The target was the DUF4843 domain-containing protein from Chitinophaga parva.

Target sequence: MGLVATVAGFSSCKKTEVTQIIDNTQAIVFTINPADWKATDNTNKEYVVSINTPEIDQDMFQNGSVLVYISMDQQSQTFDALPSTIGNYVLTTYHTVGGVYIDLTFFDGQAHAAPNAGVPCKIMLVRAGSVSN

Starting nanobody, numbered sequentially along the chain: QVQLVESGGGLVQPGGSLRLSCAASGIIFRVAIMGWYRQAPGKQRELVARSFPGRSPNYADSVKGRFTISRDNDKSTVYLQMNSLKPEDTAVYYCNIDNGATVDSPSEESWGQGTQVTVSS

Co-folded model of the target and the binder:
Amino acid sequence: MGLVATVAGFSSCKKTEVTQIIDNTQAIVFTINPADWKATDNTNKEYVVSINTPEIDQDMFQNGSVLVYISMDQQSQTFDALPSTIGNYVLTTYHTVGGVYIDLTFFDGQAHAAPNAGVPCKIMLVRAGSVSN
Amino acid sequence: QVQLVESGGGLVQPGGSLRLSCAASGIIFRVAIMGWYRQAPGKQRELVARSFPGRSPNYADSVKGRFTISRDNDKSTVYLQMNSLKPEDTAVYYCNIDNGATVDSPSEESWGQGTQVTVSS
């Protein structure tokens, strides 16, 4: 459901409202596979997932919002907005033009394996309907 | 198809320098996570350096302060500047690029064929 704009007449005319629905949102729903987690170095204390996201163009990057949700335990039937600490997982995210990146470290500060099961993920892209300068 | 072409290896004296290059094609280079690995005879392949879009690179402890990874998005090329080389750095060096996941596919890693670096004592 996009941005709704209302235009109203003024003064001695009947007020006429015109409602437009502008869909400024996109959802990208997928599963992070175990092989997608890449160690950032030789310590096994940090992993990153790179997600190609061509929907993030320059306008989206500068003016929009990229929201990332992840389900680390499918039995809980939850999605957590990143950044979040979920059990021993510490998850952060950043994005560039064309990409979304999810960083995983561990709350106990120790080495652990990356997730060995699929991890449901959804990315919400929200474009600005107008930009104030 | 992703293709990686490494160059810049060779024979160098201890204390010397080399710059490795890895030219990539068939990928969206600016969003890729890239790295250099090495494998000495009889040893397992190990990560040397990893470059992330928009973030500081990571290095193996054994090369920190001596090696620098960098990328040139205009040339689709990742570099490894190796200074103060030691005999222990002798290995075949491999370029690695993670092509990133999509909604339809898991991520794929691509590897170069390797370039030999030999540091003679």

All structures and binding effects here were computed, and only experiments could confirm them.

## Candidate 1: position 98

Mutating D to F at position 98, in CDR3, improved predicted binding. The aspartate had formed a salt bridge with target K38, whereas the ring lay against both K38 and D36. Binder R50 also settled against K38 despite their like charges. Nonpolar contact with the lysine's long chain may have outweighed the lost charge pair. This candidate became the current lead.

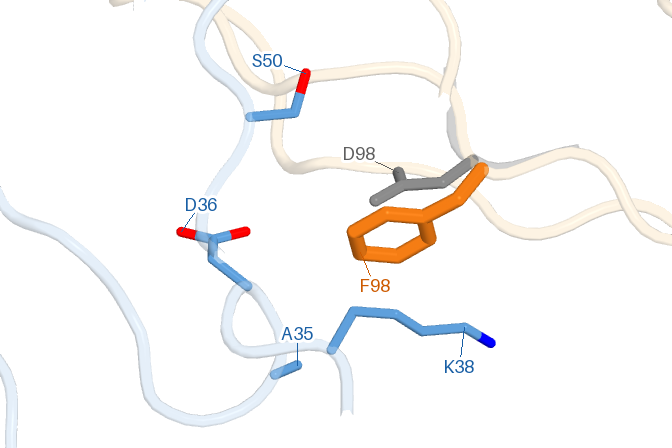
D to F at position 98 near target D36 and K38, with the old side chain gray, the new one orange and target residues blue. In every panel, a dashed line is a polar contact in that particular model; a bond that most other predictions lack is treated as absent in the text.

## Candidate 2: positions 31, 33, 100 and 102

Four mutations, V to P at position 31, I to P at 33, G to F at 100 and T to V at 102, were predicted to weaken binding greatly. No reliable complex emerged. In the lead, binder V31 and G100 made backbone hydrogen bonds to target Y101 and N52, respectively. Prolines could have distorted CDR1, or the ring crowded CDR3, but the effects could not be separated.

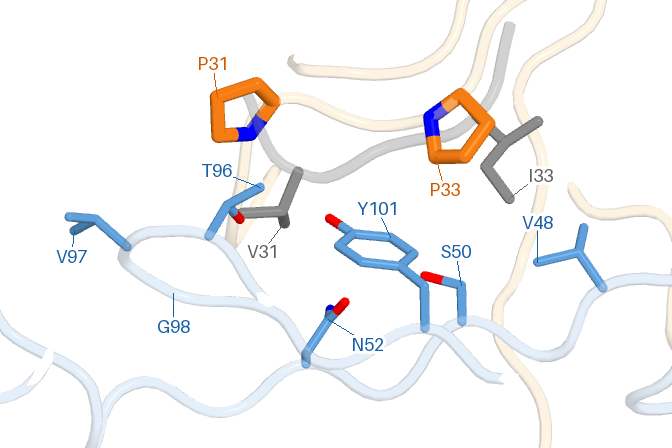
V to P at position 31 and I to P at 33, overlaid on the lead's pose near target V48, S50 and Y101.

## Candidate 3: position 28

With I to T at position 28, predicted binding was essentially unchanged. Neither side chain at this CDR1 site touched the target consistently, which probably explained the tolerance. The lead was kept.

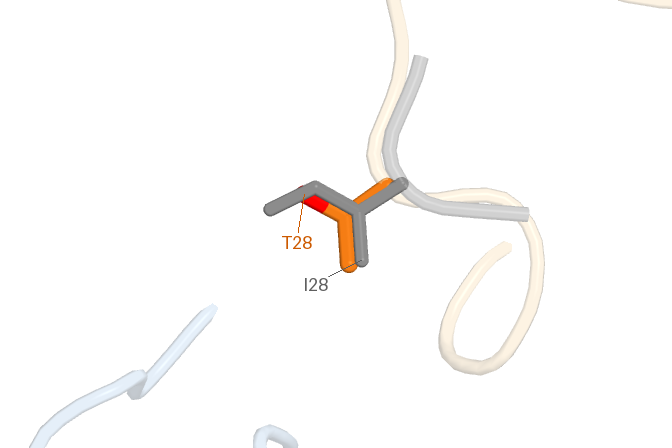
I to T at position 28, with no target residue close enough to draw.

## Candidate 4: positions 52, 100, 101 and 107

This candidate combined F to I at position 52, G to A at 100, A to R at 101 and S to A at 107, and it ranked better. Binder R101 preserved the alanine's backbone pairing with target S50 and N52. It added a salt bridge to D36, hydrogen bonds to N33 and the T31 backbone, and packing against F30 and I51.

In CDR2, I52 reached target V48 as well as T40. Binder A100 rested on target S50 and N52, while A107 gave up a side-chain hydrogen bond to D36 but kept the backbone one. No mutation could be credited alone, and all four were carried into the current lead.

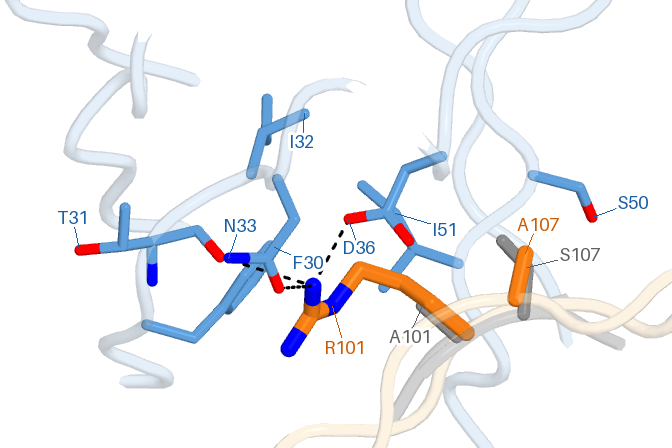
A to R at position 101 and S to A at 107, near target F30, T31, N33 and D36.

## Candidate 5: position 107

A large predicted loss followed A to L at position 107. Leucine still touched target D36, but the backbone hydrogen bond disappeared, as did binder F98's contact with target W37. The larger side chain probably kept CDR3 from approaching closely.

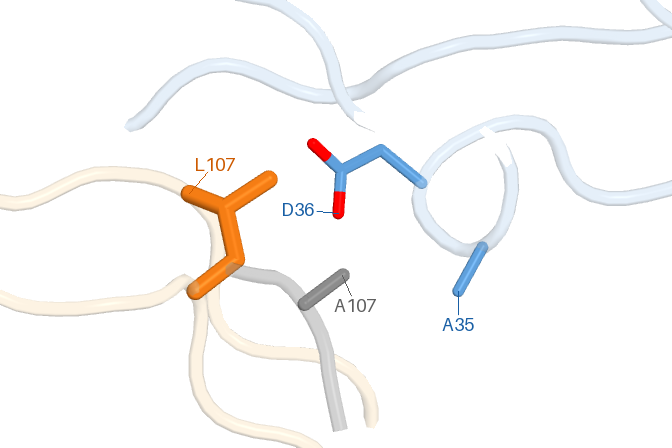
A to L at position 107 beside target A35 and D36.

## Candidate 6: position 52

Changing I to S at position 52 reduced predicted binding. Isoleucine had covered target T40 and V48, while serine only grazed Y94, and binder N58 lost its hydrogen bond to the T40 backbone. A small polar group seemed a poor match for these methyl-bearing side chains.

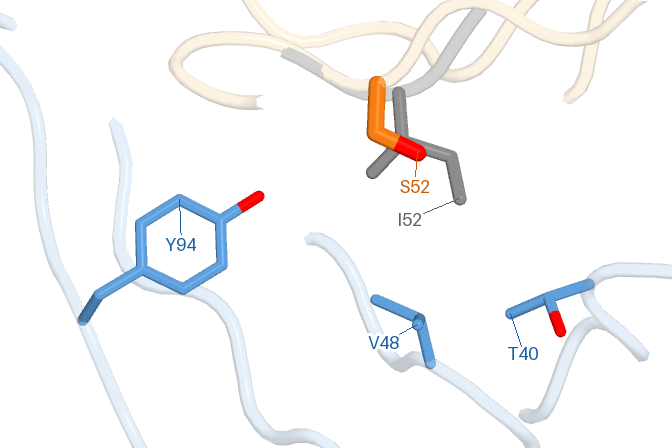
I to S at position 52 near target T40, V48 and Y94.

## Candidate 7: position 55

R to L at position 55 made the nanobody far less likely to bind, by the model. The CDR2 arginine had lain against target Y94, and with leucine no dependable pose was found. Arginine's reach and flat, charged tip suit aromatic rings, though this one contact hardly explained so large an effect.

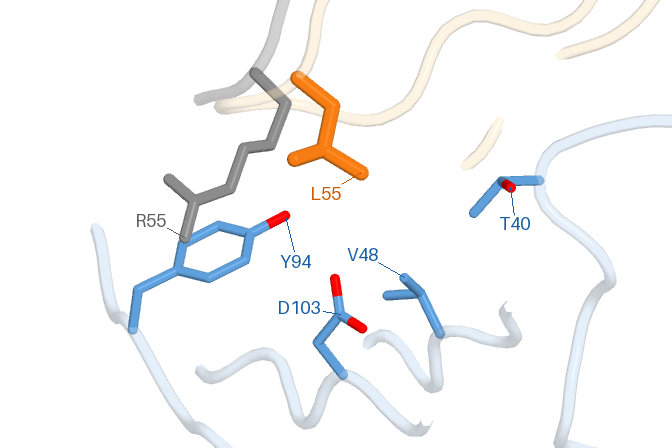
R to L at position 55 near target Y94 and D103.

## Candidate 8: positions 52, 55, 98 and 101

Together, I to N at position 52, R to V at 55, F to N at 98 and R to T at 101 ranked far worse. The model could not place the binder with confidence. Side chains that had met target V48, Y94, K38 and D36 were all replaced at once, leaving each one's share unknown.

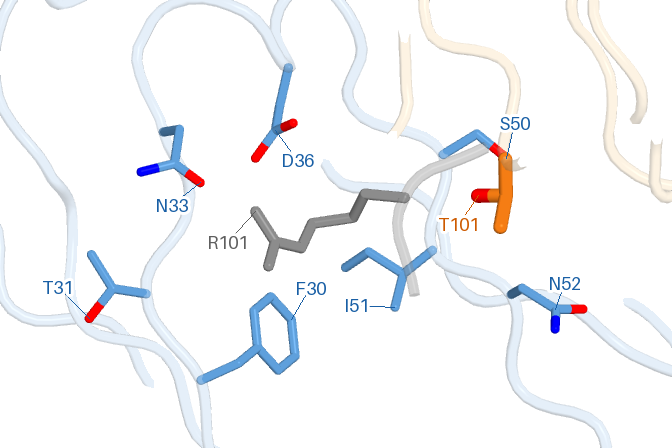
R to T at position 101, overlaid on the lead's pose near target F30, N33 and D36.

## Candidate 9: positions 28, 30, 103 and 104

I to T at position 28, R to S at 30, V to P at 103 and D to Y at 104 left predicted binding about the same. Binder T28 added a hydrogen bond to target N52, and P103 packed against target I28 and F30. Positions 30 and 104 made little or no contact before or after. These sites appeared peripheral, and the mutations were not retained.

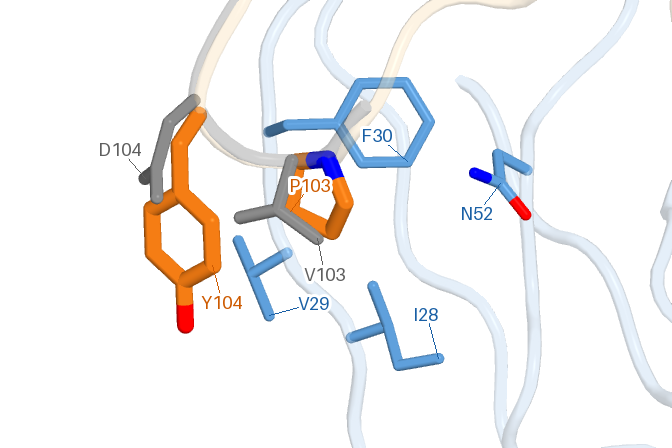
V to P at position 103 and D to Y at 104, with target I28, V29 and F30.

## Candidate 10: position 100

The mutation A to L at position 100 was predicted to weaken binding sharply. Leucine reached target F30, D36, V49 and I51, and its backbone paired with S50 and N52. Most of these had been partners of binder R101, suggesting that the loop had shifted to accommodate the bulk. A better-packed residue did not mean a better interface.

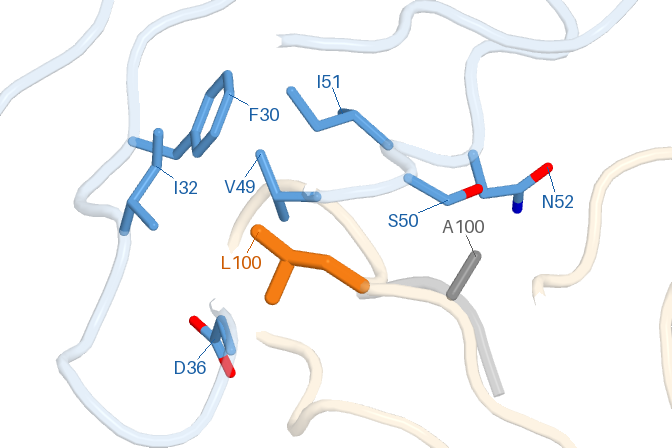
A to L at position 100 among target F30, D36, S50, I51 and N52.

## Candidate 11: position 98

Predicted binding held roughly steady after F to I at position 98. Isoleucine gave up the contacts with target D36 and W37 but remained against K38. Nonpolar packing on the lysine thus seemed to matter more than an aromatic ring. The lead kept its phenylalanine.

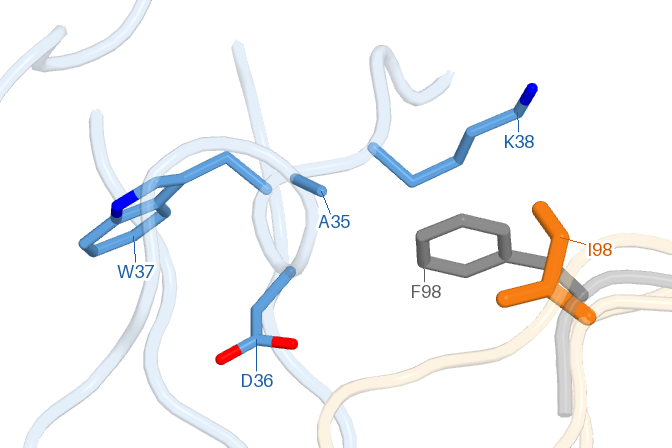
F to I at position 98 beside target D36, W37 and K38.

## Candidate 12: positions 52, 98, 100 and 101

Combining I to F at position 52, F to D at 98, A to F at 100 and R to A at 101 brought a large predicted loss. No credible pose remained. Three mutations restored starting residues, removing the arginine's salt bridge to target D36 among other contacts. The fourth put bulk where leucine had fared poorly, so several causes were plausible.

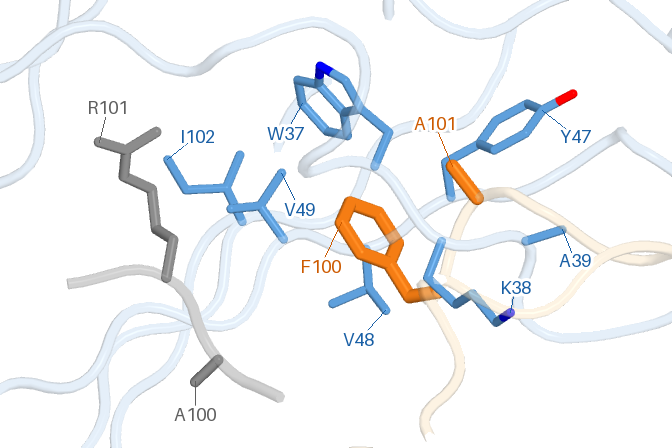
R to A at position 101 and A to F at 100, overlaid on the lead's pose near target W37, K38 and V49.

## Candidate 13: position 58

The candidate with N to D at position 58 ranked worse. The CDR2 asparagine had hydrogen-bonded to the backbone of target T40 and touched D41. Aspartate lost that bond and brought a negative charge close to D41, so repulsion and the missing donor probably both contributed.

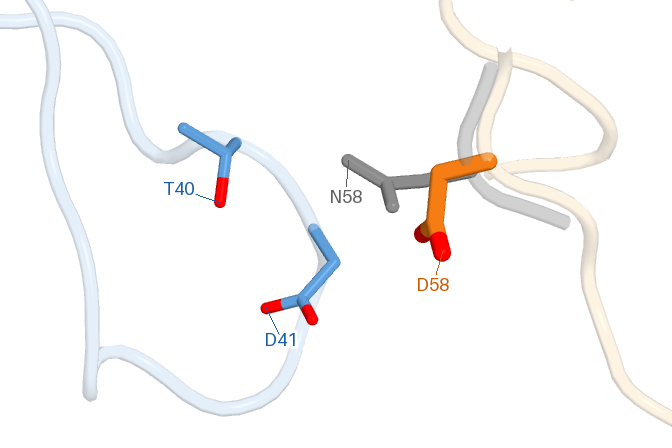
N to D at position 58 beside target T40 and D41.

## Candidate 14: position 101

On its own, R to A at position 101 greatly reduced predicted binding. No trustworthy pose was found without the side chain that had linked target F30, T31, N33 and D36. The starting nanobody had docked with alanine here, so the lead's other mutations had apparently made it dependent on arginine.

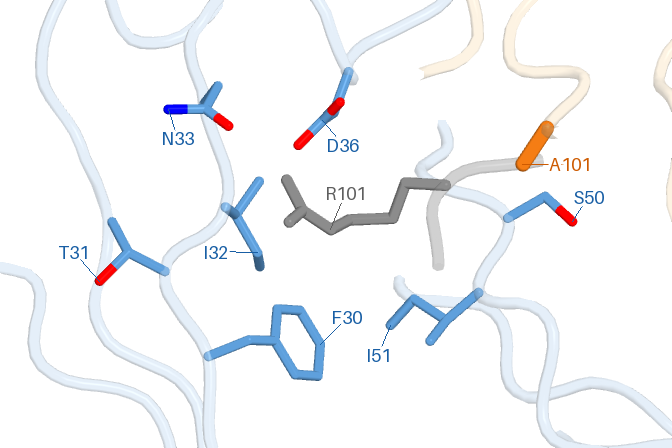
R to A at position 101, overlaid on the lead's pose near target F30, T31, N33 and D36.

## Candidate 15: positions 98, 100, 101 and 107

With F to D at position 98, A to P at 100, R to M at 101 and A to S at 107, binding became much less likely, by the model. The nanobody adopted a different pose, with P100 and M101 near target Y89 and other residues outside the original site. Binder D98 and S107 had no stable partners. The combined mutations had probably removed CDR3's hold around target D36.

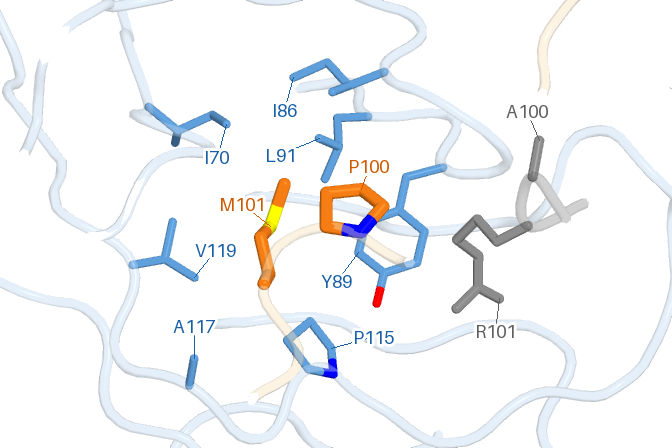
R to M at position 101 and A to P at 100 near target I86, Y89 and P115, with the old binder overlaid on the new pose.

## Candidate 16: position 31

Replacing V with K at position 31 gave a steep predicted loss. Lysine kept valine's backbone hydrogen bond to target S50 and its packing on N52 and G98, so the contacts did not explain the result. Confining a long, charged side chain there may have been costly.

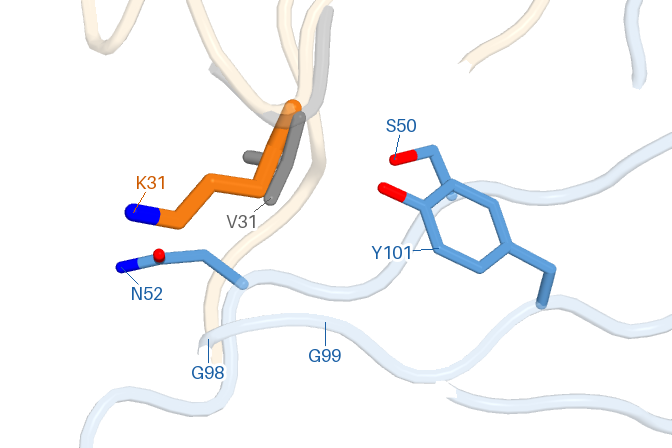
V to K at position 31 near target S50, N52 and G98.

## Candidate 17: positions 28, 30, 34 and 98

I to T at position 28, R to S at 30, M to A at 34 and F to Q at 98 together ranked far worse. Binder Q98 hydrogen-bonded to target K38 but left D36 and W37. Position 34 made no lasting target contact, though it normally supports the nanobody core. Since the first two mutations had been tolerated in candidate 9, suspicion fell on the other two, without distinguishing them.

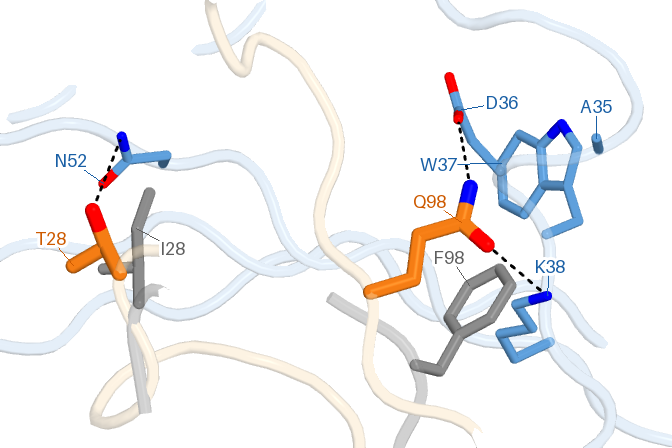
F to Q at position 98 and I to T at 28, with target D36, W37, K38 and N52.

## What the predictions favored

The best design was candidate 4, which also carried candidate 1's mutation. It ranked better than the start and had a confidently modelled interface.

Final sequence: QVQLVESGGGLVQPGGSLRLSCAASGIIFRVAIMGWYRQAPGKQRELVARSIPGRSPNYADSVKGRFTISRDNDKSTVYLQMNSLKPEDTAVYYCNIFNARTVDSPAEESWGQGTQVTVSS

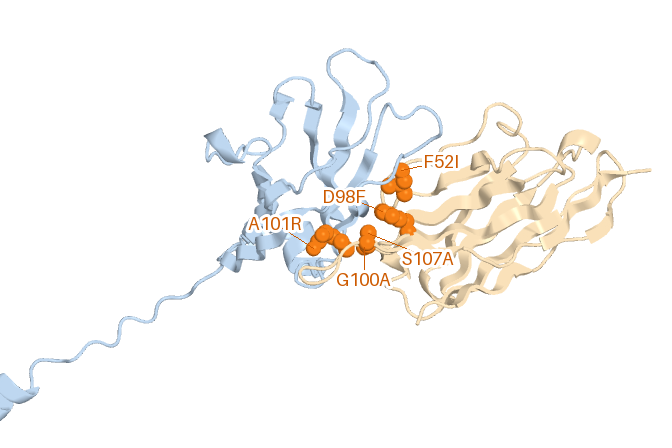
The final complex, with the target pale blue, the binder pale orange and side chains differing from the start as orange spheres.

In CDR3, the predictions favored arginine at binder position 101, reaching target D36 while its backbone paired with S50 and N52. Small residues suited positions 100 and 107, and a hydrophobic one, phenylalanine or isoleucine, suited 98 against target K38.

In CDR2, they favored a hydrophobic side chain at 52 over target T40 and V48, arginine at 55 against Y94, and neutral asparagine at 58. In CDR1, valine was preferred to lysine at 31. Binder positions 28, 30, 103 and 104 appeared more permissive.

The changes to avoid were bulk at 100 or 107, negative charge beside target D41, and loss of the arginine at 55 or 101.